# Minibinder design against a C-type lysozyme inhibitor domain

The target was a C-type lysozyme inhibitor domain-containing protein from Paracoccaceae.

Target sequence: MRYLLLSLLLATPALAESQRDGFTCAVLRSCDLQGTCTEGGEGFDLAFLGGGLEVAMNGDHLSPVYDGVLQTAAWESAGRIYQLRFTGDGAGLLTASPVEGSADEAALMTIHCSPE

Starting binder: DLEKEIRFHFLMGVLEGSRETRKELKRIAEEGIANPELPEEVRRMLRELYENTRGFFEQDEALEAAER

The predicted pose of the binder on its target:
């Protein structure tokens, strides 16, 4: 009886023992290299789980590379390489560039991440 | 919600901060976890934050060891 009750308690919160701290990240502004900017855009999700980062973008779930010296997270999704650096209070700078093709297709975005 | 705000600032500090800042966040979490005068729910929050960010602290420590 006690072990069954303890197992049930441990099963639900313990199977989620990896505490997840999730964030919804919105694109506030996106600019191309020609200086054309648009407001808004598709967002993405960011989470801390098990000692590292997870990004959910374009239907993908990714483990970005994080560099503590450069304070940058980087990943690839949907043919683009993304680099993210936070600038304070959940605000950040996100760049996207094509894996192959012209650098003229690059974008610079301002983002804001808030707790889920 | 105070807990959400504390988690947010801790986690963003880990991402936004220098190695020195992350060392301070690590120390704050470790000292808080070990402090019996803090409410248990606060100590649990700090343990969870520490567990979710430990990879960042481990990366810093490995780099420092390599520099020595």
């Amino acid at each position: 009886m006690r072990y069954l009750l303890l197992s049930l308690l441990l099963a639900t919160p313990a199977l989620a023992e990896s505490q997840r701290d999730g964030f919804t990240c919105a694109v506030l502004r996106s600019c191309d290299l020609q200086g054309t900017c648009t407001e808004g855009g598709e967002g993405f999700d960011l989470a801390f789980l098990g000692g590292g980062l997870e990004v959910a973008m374009n239907g993908d779930h990714l483990s970005p590379v994080y560099d503590g010296v450069l304070q940058t997270a980087a990943w690839e999704s949907a043919g683009r390489i993304y680099q993210l650096r936070f600038t304070g209070d959940g605000a950040g700078l996100l760049t996207a560039s094509p894996v192959e093709g012209s650098a003229d297709e690059a974008a610079l975005m301002t983002i804001h991440c808030s707790p889920e | 919600d105070l807990e959400k705000e504390i988690r947010f600032h801790f986690l963003m500090g880990v991402l936004e901060g220098s190695r020195e800042t992350r060392k301070e966040l690590k120390r704050i979490a470790e000292e808080g976890i070990a402090n019996p005068e803090l409410p248990e729910e606060v100590r649990r929050m700090l343990r969870e934050l520490y567990e979710n960010t430990r990879g960042f602290f481990e990366q810093d420590e490995a780099l420092e060891a390599a520099e020595r």

All structures and effects on binding were computed, and none was tested by experiment.

## 1. L63R

L63R was inferior by the score, so the starting binder remained the working design. Its Leu63, in helix 3, had only grazed target Val69. The arginine candidate could not be placed reliably, which so faint a contact did not explain.

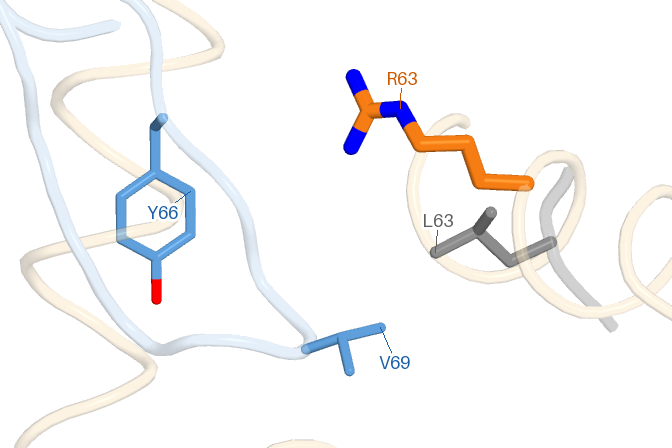
L63R overlaid on the earlier pose near target Tyr66 and Val69, with the old side chain gray, the new one orange and target residues blue. These views use one predicted model apiece and draw its polar contacts as dashes; the text goes by what most predictions agree on, which may be fewer bonds.

## 2. E16D

E16D was predicted to boost binding and became the working design. In helix 1, Glu16 had rested against target Phe86 and Gly88 and hydrogen-bonded to the backbone of Gly88 and Asp89. Aspartate kept the Phe86 contact and the Gly88 bond, while its backbone bonded to target Gln71. The shorter side chain may have let the helix settle more comfortably.

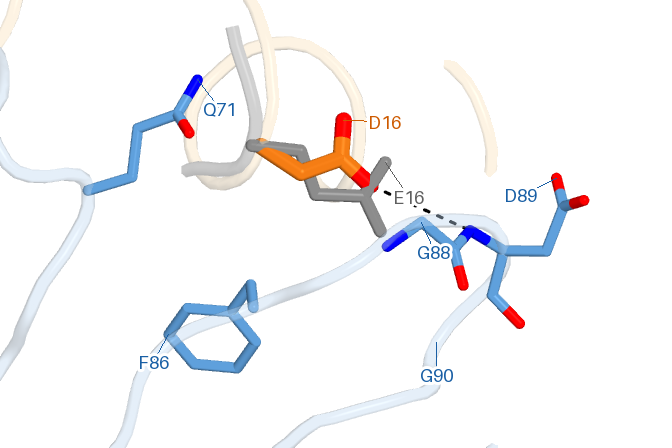
E16D with target Gln71, Phe86, Gly88 and Asp89.

## 3. R22A and Q59K

Together, R22A and Q59K were expected to reduce affinity sharply and were dropped. Binder Arg22 in helix 2 had hydrogen-bonded to the backbone of target Gly68, and binder Gln59 in helix 3 to that of Tyr66 and Gly68. No dependable pose emerged. Losing these polar anchors was a plausible cause, though neither change was tested alone.

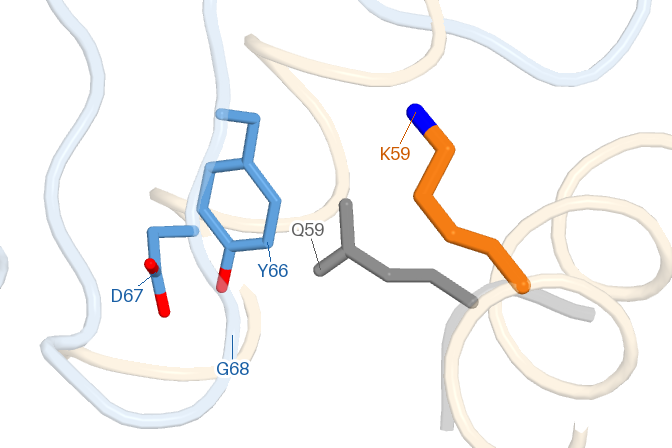
Q59K overlaid on the earlier pose near target Tyr66, Asp67 and Gly68.

## 4. L11P

The L11P candidate was far inferior by the score and was discarded. Leu11 in helix 1 had lain against target Asp21, Phe23 and Phe48, whereas the proline version had no trustworthy placement. Proline lacks the backbone NH needed within a helix, so it probably distorted helix 1 besides removing a hydrophobic contact.

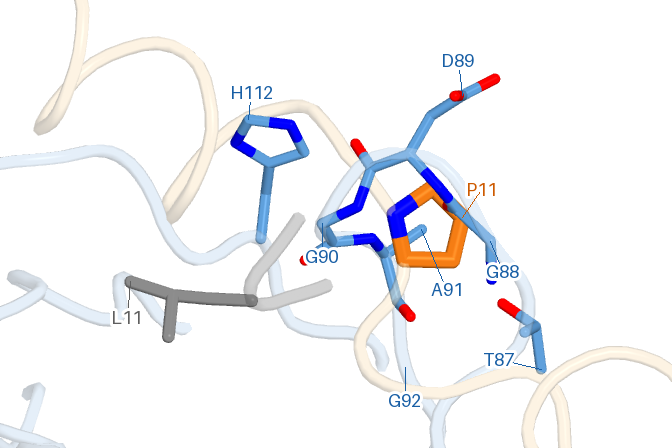
L11P overlaid on the earlier pose, with target Thr87 through Gly92 and His112.

## 5. D16Y

D16Y was predicted to diminish binding greatly, and Asp16 stayed. Tyrosine kept the Gln71 bond, spread over target Phe86, Thr87, Gly88, Gly90 and Ala91, and traded the Gly88 hydrogen bond for bonds to Gly90 and Ala91. However, binder Phe8 lost target Asp89 and Gly90, and binder Leu15 lost target Leu53. The bulky ring apparently made its contacts at the expense of the rest of helix 1.

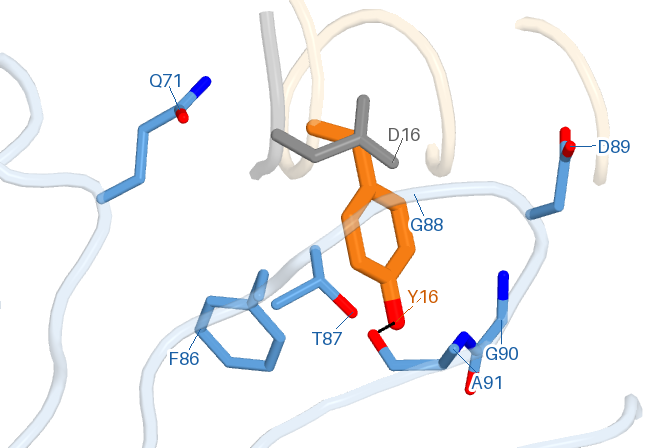
D16Y with target Gln71 and Phe86 through Ala91.

## 6. F56Y

A large drop in expected affinity ruled out F56Y. Phe56 in helix 3 had nestled against target Phe48, Gly52 and Tyr66. Tyrosine lost Gly52, and binder Leu15 no longer reached target Leu53. This snug, largely nonpolar site seemed to have little room for an added hydroxyl.

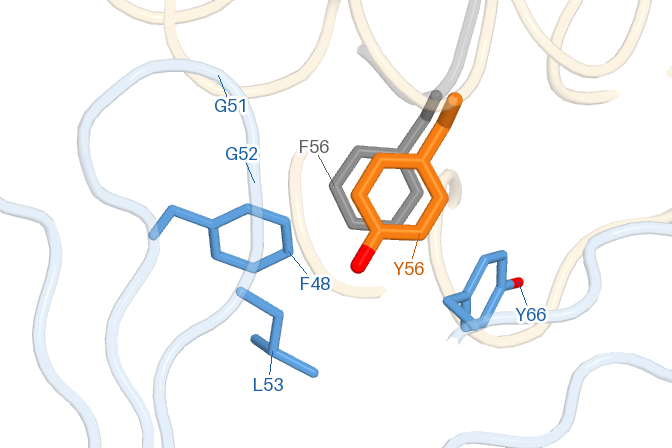
F56Y with target Phe48, Gly52, Leu53 and Tyr66.

## 7. F8L

F8L proved far inferior by the score and was not kept. Phe8 in helix 1 had covered target Phe23, Asp89, Gly90 and Pro115, while leucine reached only Phe23. Some of that lost contact may have mattered, although this did not establish a need for a ring.

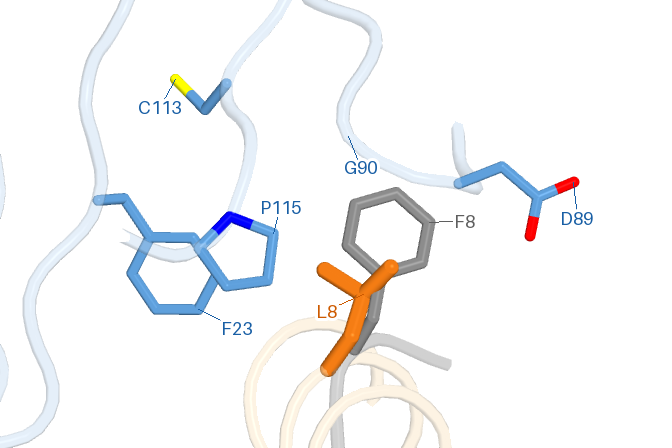
F8L with target Phe23, Asp89, Gly90 and Pro115.

## 8. L15P

With L15P, predicted binding fell steeply, and the working design stood. Leu15 in helix 1 had sat among target Phe48, Leu53 and Phe86, its backbone hydrogen-bonded to Tyr66. The candidate adopted another pose, where proline only brushed target Tyr66 and Gly68. A disrupted helix and a vacated hydrophobic pocket were likely reasons.

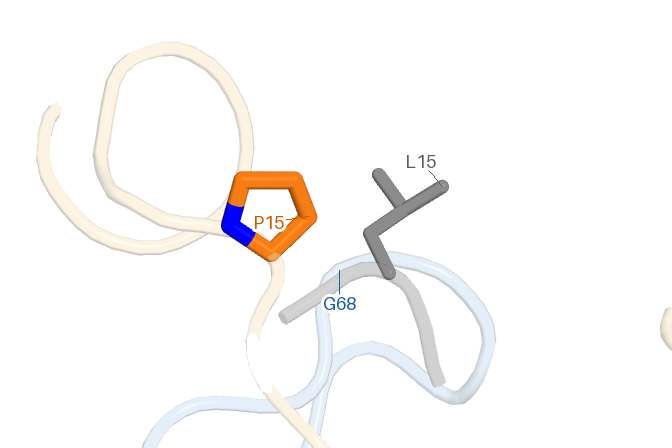
L15P near target Gly68, with the earlier binder overlaid on the candidate's pose.

## 9. K4F and E51F

The pairing of K4F and E51F was expected to reduce affinity greatly and was set aside. Lys4 in helix 1 had hydrogen-bonded to the backbone of target Glu116, and Glu51 in helix 3 had shared a main-chain bond with target Gly51. The candidate's placement was uncertain. Phenylalanine could not reproduce the lysine's bond, but either change could have been responsible.

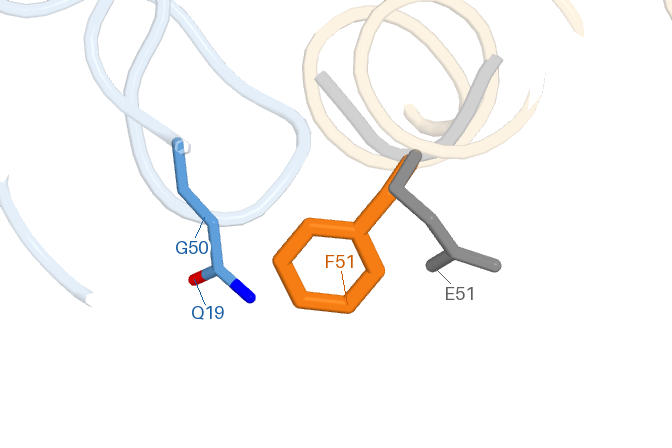
E51F with target Gln19 and Gly50.

## 10. H9R and G13A

Combined, H9R and G13A were superior by the score and entered the working design. Neither helix 1 position touched the target consistently before or after, so contacts did not explain the gain. Arginine and alanine both favor helices more than the residues they replaced and may have steadied this one.

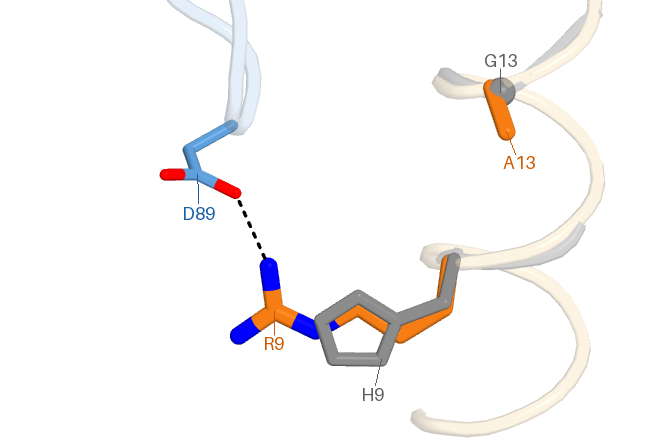
H9R and G13A with target Asp89.

## 11. F8S and S18G

F8S with S18G was expected to enhance affinity, and both were carried forward. Binder Ser8 still met target Phe23 and Pro115 but gave up Asp89 and Gly90. Binder position 18, in a loop, skimmed target Gln71 as either residue, and binder Asp16 lost its bond to target Gly88.

These contacts offered no clear reason for the gain. Serine retained Pro115 where leucine had not, and glycine may have relaxed the loop, but their effects could not be separated.

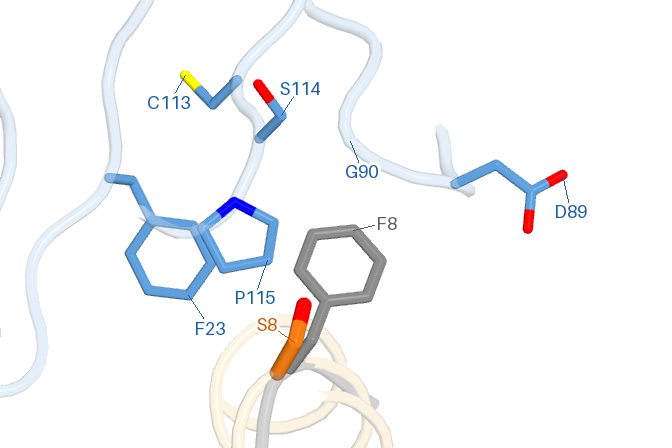
F8S with target Phe23, Asp89, Gly90 and Pro115.

## 12. E48V and F56Y

Making E48V and F56Y together was predicted to diminish binding severely, so neither was kept. In helix 3, Glu48 had leaned on target Gln19, and Phe56 on target Phe48, Gly52, Leu53 and Tyr66. No convincing pose was found. F56Y had already fared badly alone and may have sufficed, leaving the valine's effect unknown.

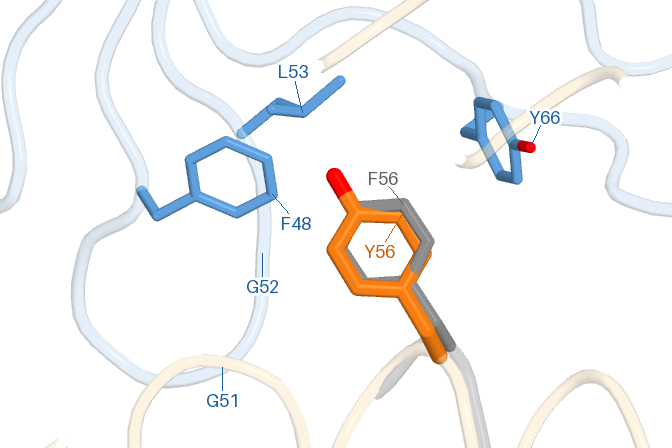
F56Y overlaid on the earlier pose near target Phe48, Gly52, Leu53 and Tyr66.

## 13. L15F

L15F was predicted to boost binding and joined the working design. Phenylalanine preserved leucine's contacts with target Phe48, Leu53, Tyr66 and Phe86, including the backbone bond to Tyr66, and extended to Ala73 and Leu84. The larger ring probably filled the hydrophobic pocket more completely.

Elsewhere, binder Arg22 gained a hydrogen bond to target Tyr66, and binder Asn52 reached target Leu49. Binder Gly17 and Thr53 lost their contacts with target Gln71 and Phe48, respectively.

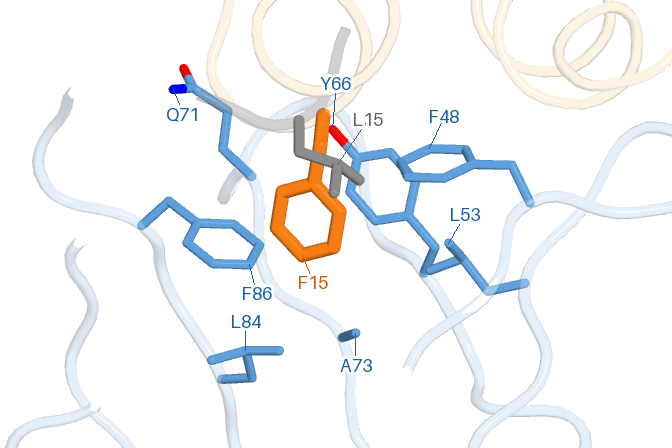
L15F with target Phe48, Leu53, Tyr66, Ala73, Leu84 and Phe86.

## 14. F15I

By the score, F15I was inferior, and Phe15 remained. Isoleucine held on to target Phe48, Tyr66 and Phe86 but fell short of Leu53, Ala73 and Leu84. The contacts just gained by binder Arg22 and Asn52 also vanished. This suggested that the pocket rewarded reach and shape as well as hydrophobicity.

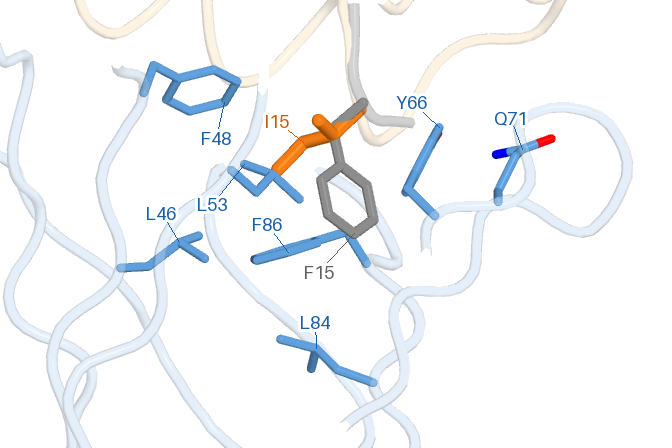
F15I with target Phe48, Leu53, Tyr66, Leu84 and Phe86.

## 15. K4E and L11R

Expected affinity was much lower with K4E and L11R, and the candidate was dropped. Binder Lys4 had touched target Pro115 and bonded to the backbone of Glu116, while binder Leu11 had contacted Asp21, Phe23 and Phe48. No reliable complex resulted. Burying arginine among aromatic rings could have been costly, as could placing glutamate near target Glu116.

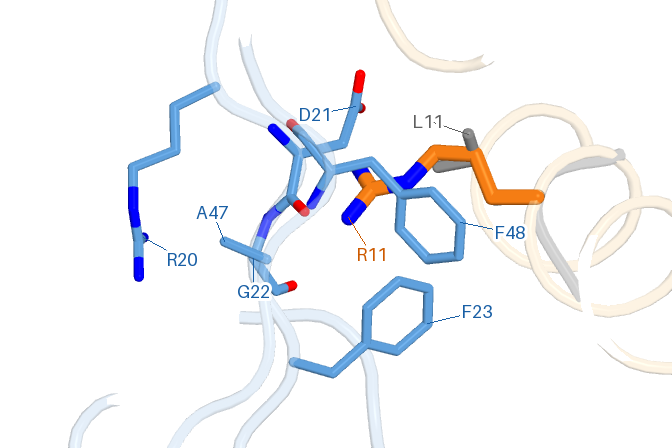
L11R overlaid on the earlier pose near target Asp21, Phe23 and Phe48.

## 16. F15A and R22N

The candidate carrying F15A and R22N was far inferior by the score and went no further. Binder Phe15 had filled the hydrophobic pocket, and binder Arg22 had hydrogen-bonded to target Tyr66 and Gly68. The pose became uncertain. Alanine would have left the pocket largely empty, and asparagine may have been too short for those bonds, but neither was tested separately.

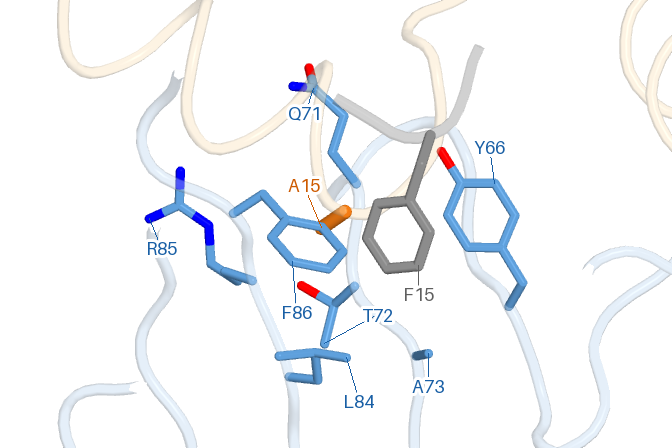
F15A overlaid on the earlier pose near target Tyr66, Ala73, Leu84 and Phe86.

## 17. L49A

L49A was predicted to diminish binding markedly and was rejected. Binder Leu49 in helix 3 had made only glancing contact with target Asp21, yet the alanine candidate lacked a credible pose. The interface did not account for this; the leucine may instead have supported the binder's own fold.

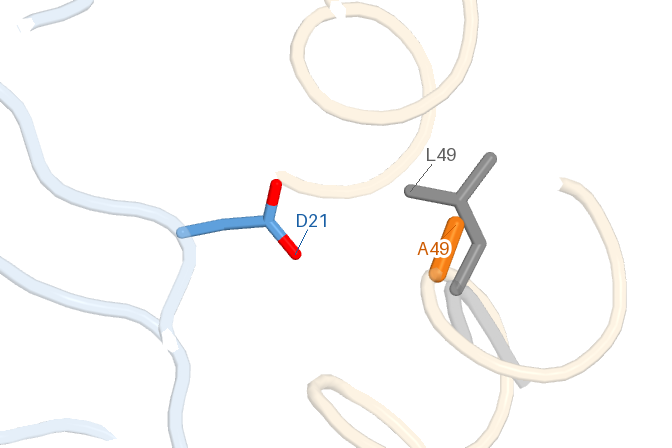
L49A overlaid on the earlier pose near target Asp21.

## 18. D16G and N52E

D16G plus N52E was expected to reduce affinity substantially, leaving the working design unchanged. Binder Gly16 kept the backbone bond to target Gln71 but lost Phe86. In helix 3, Asn52 had hydrogen-bonded to target Asp21 and the backbone of Gln19, Phe48 and Gly50. Glutamate gave up that network, bonded through its backbone to target Gly51, and brought negative charge close to Asp21. Repulsion and lost bonds were plausible causes, though the glycine may have contributed.

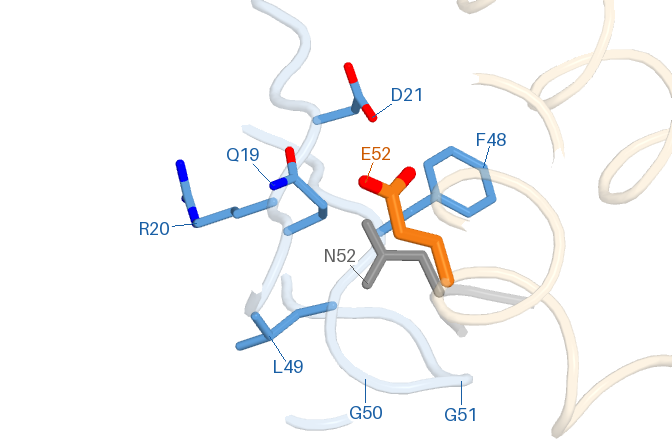
N52E with target Gln19, Asp21, Phe48, Gly50 and Gly51.

## Final design

The best design was candidate 13, carrying F8S, H9R, G13A, L15F, E16D and S18G. It was far superior to the starting binder by the score, and its interface was modelled with confidence.

Final binder: DLEKEIRSRFLMAVFDGGRETRKELKRIAEEGIANPELPEEVRRMLRELYENTRGFFEQDEALEAAER

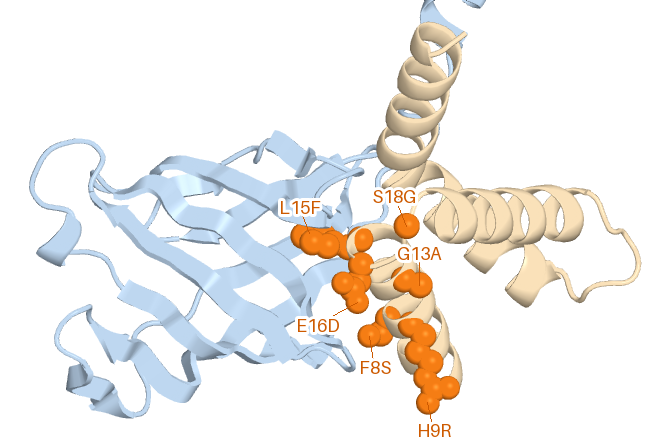
The whole final complex, with the target pale blue, the binder pale orange and changed side chains as orange spheres.

## What the predictions favored

The predictions favored a hydrophobic center formed by binder Leu11, Met12, Phe15 and Phe56 against target Phe23, Phe48, Leu53, Tyr66 and Phe86. Phenylalanine suited position 15 best of the residues tried, reaching target Ala73 and Leu84, and was preferred to tyrosine at 56.

Polar contacts surrounded this center. Binder Arg7 formed a salt bridge with target Asp21, the neutral amide of binder Asn52 bonded to Asp21 and nearby backbone, and binder Arg22 and Gln59 held target Tyr66 and Gly68. Binder Lys4 reached target Glu116. Support for these came from modelled contacts and paired changes only. Short aspartate was favored at binder position 16, and serine was accommodated at 8 alongside Gly18.

The predictions argued against proline in helix 1, a bulky ring at binder position 16, leucine at 8, arginine at 63 and trimming binder Leu49. More tentatively, they disfavored charge in the hydrophobic center and acidic side chains beside target Asp21.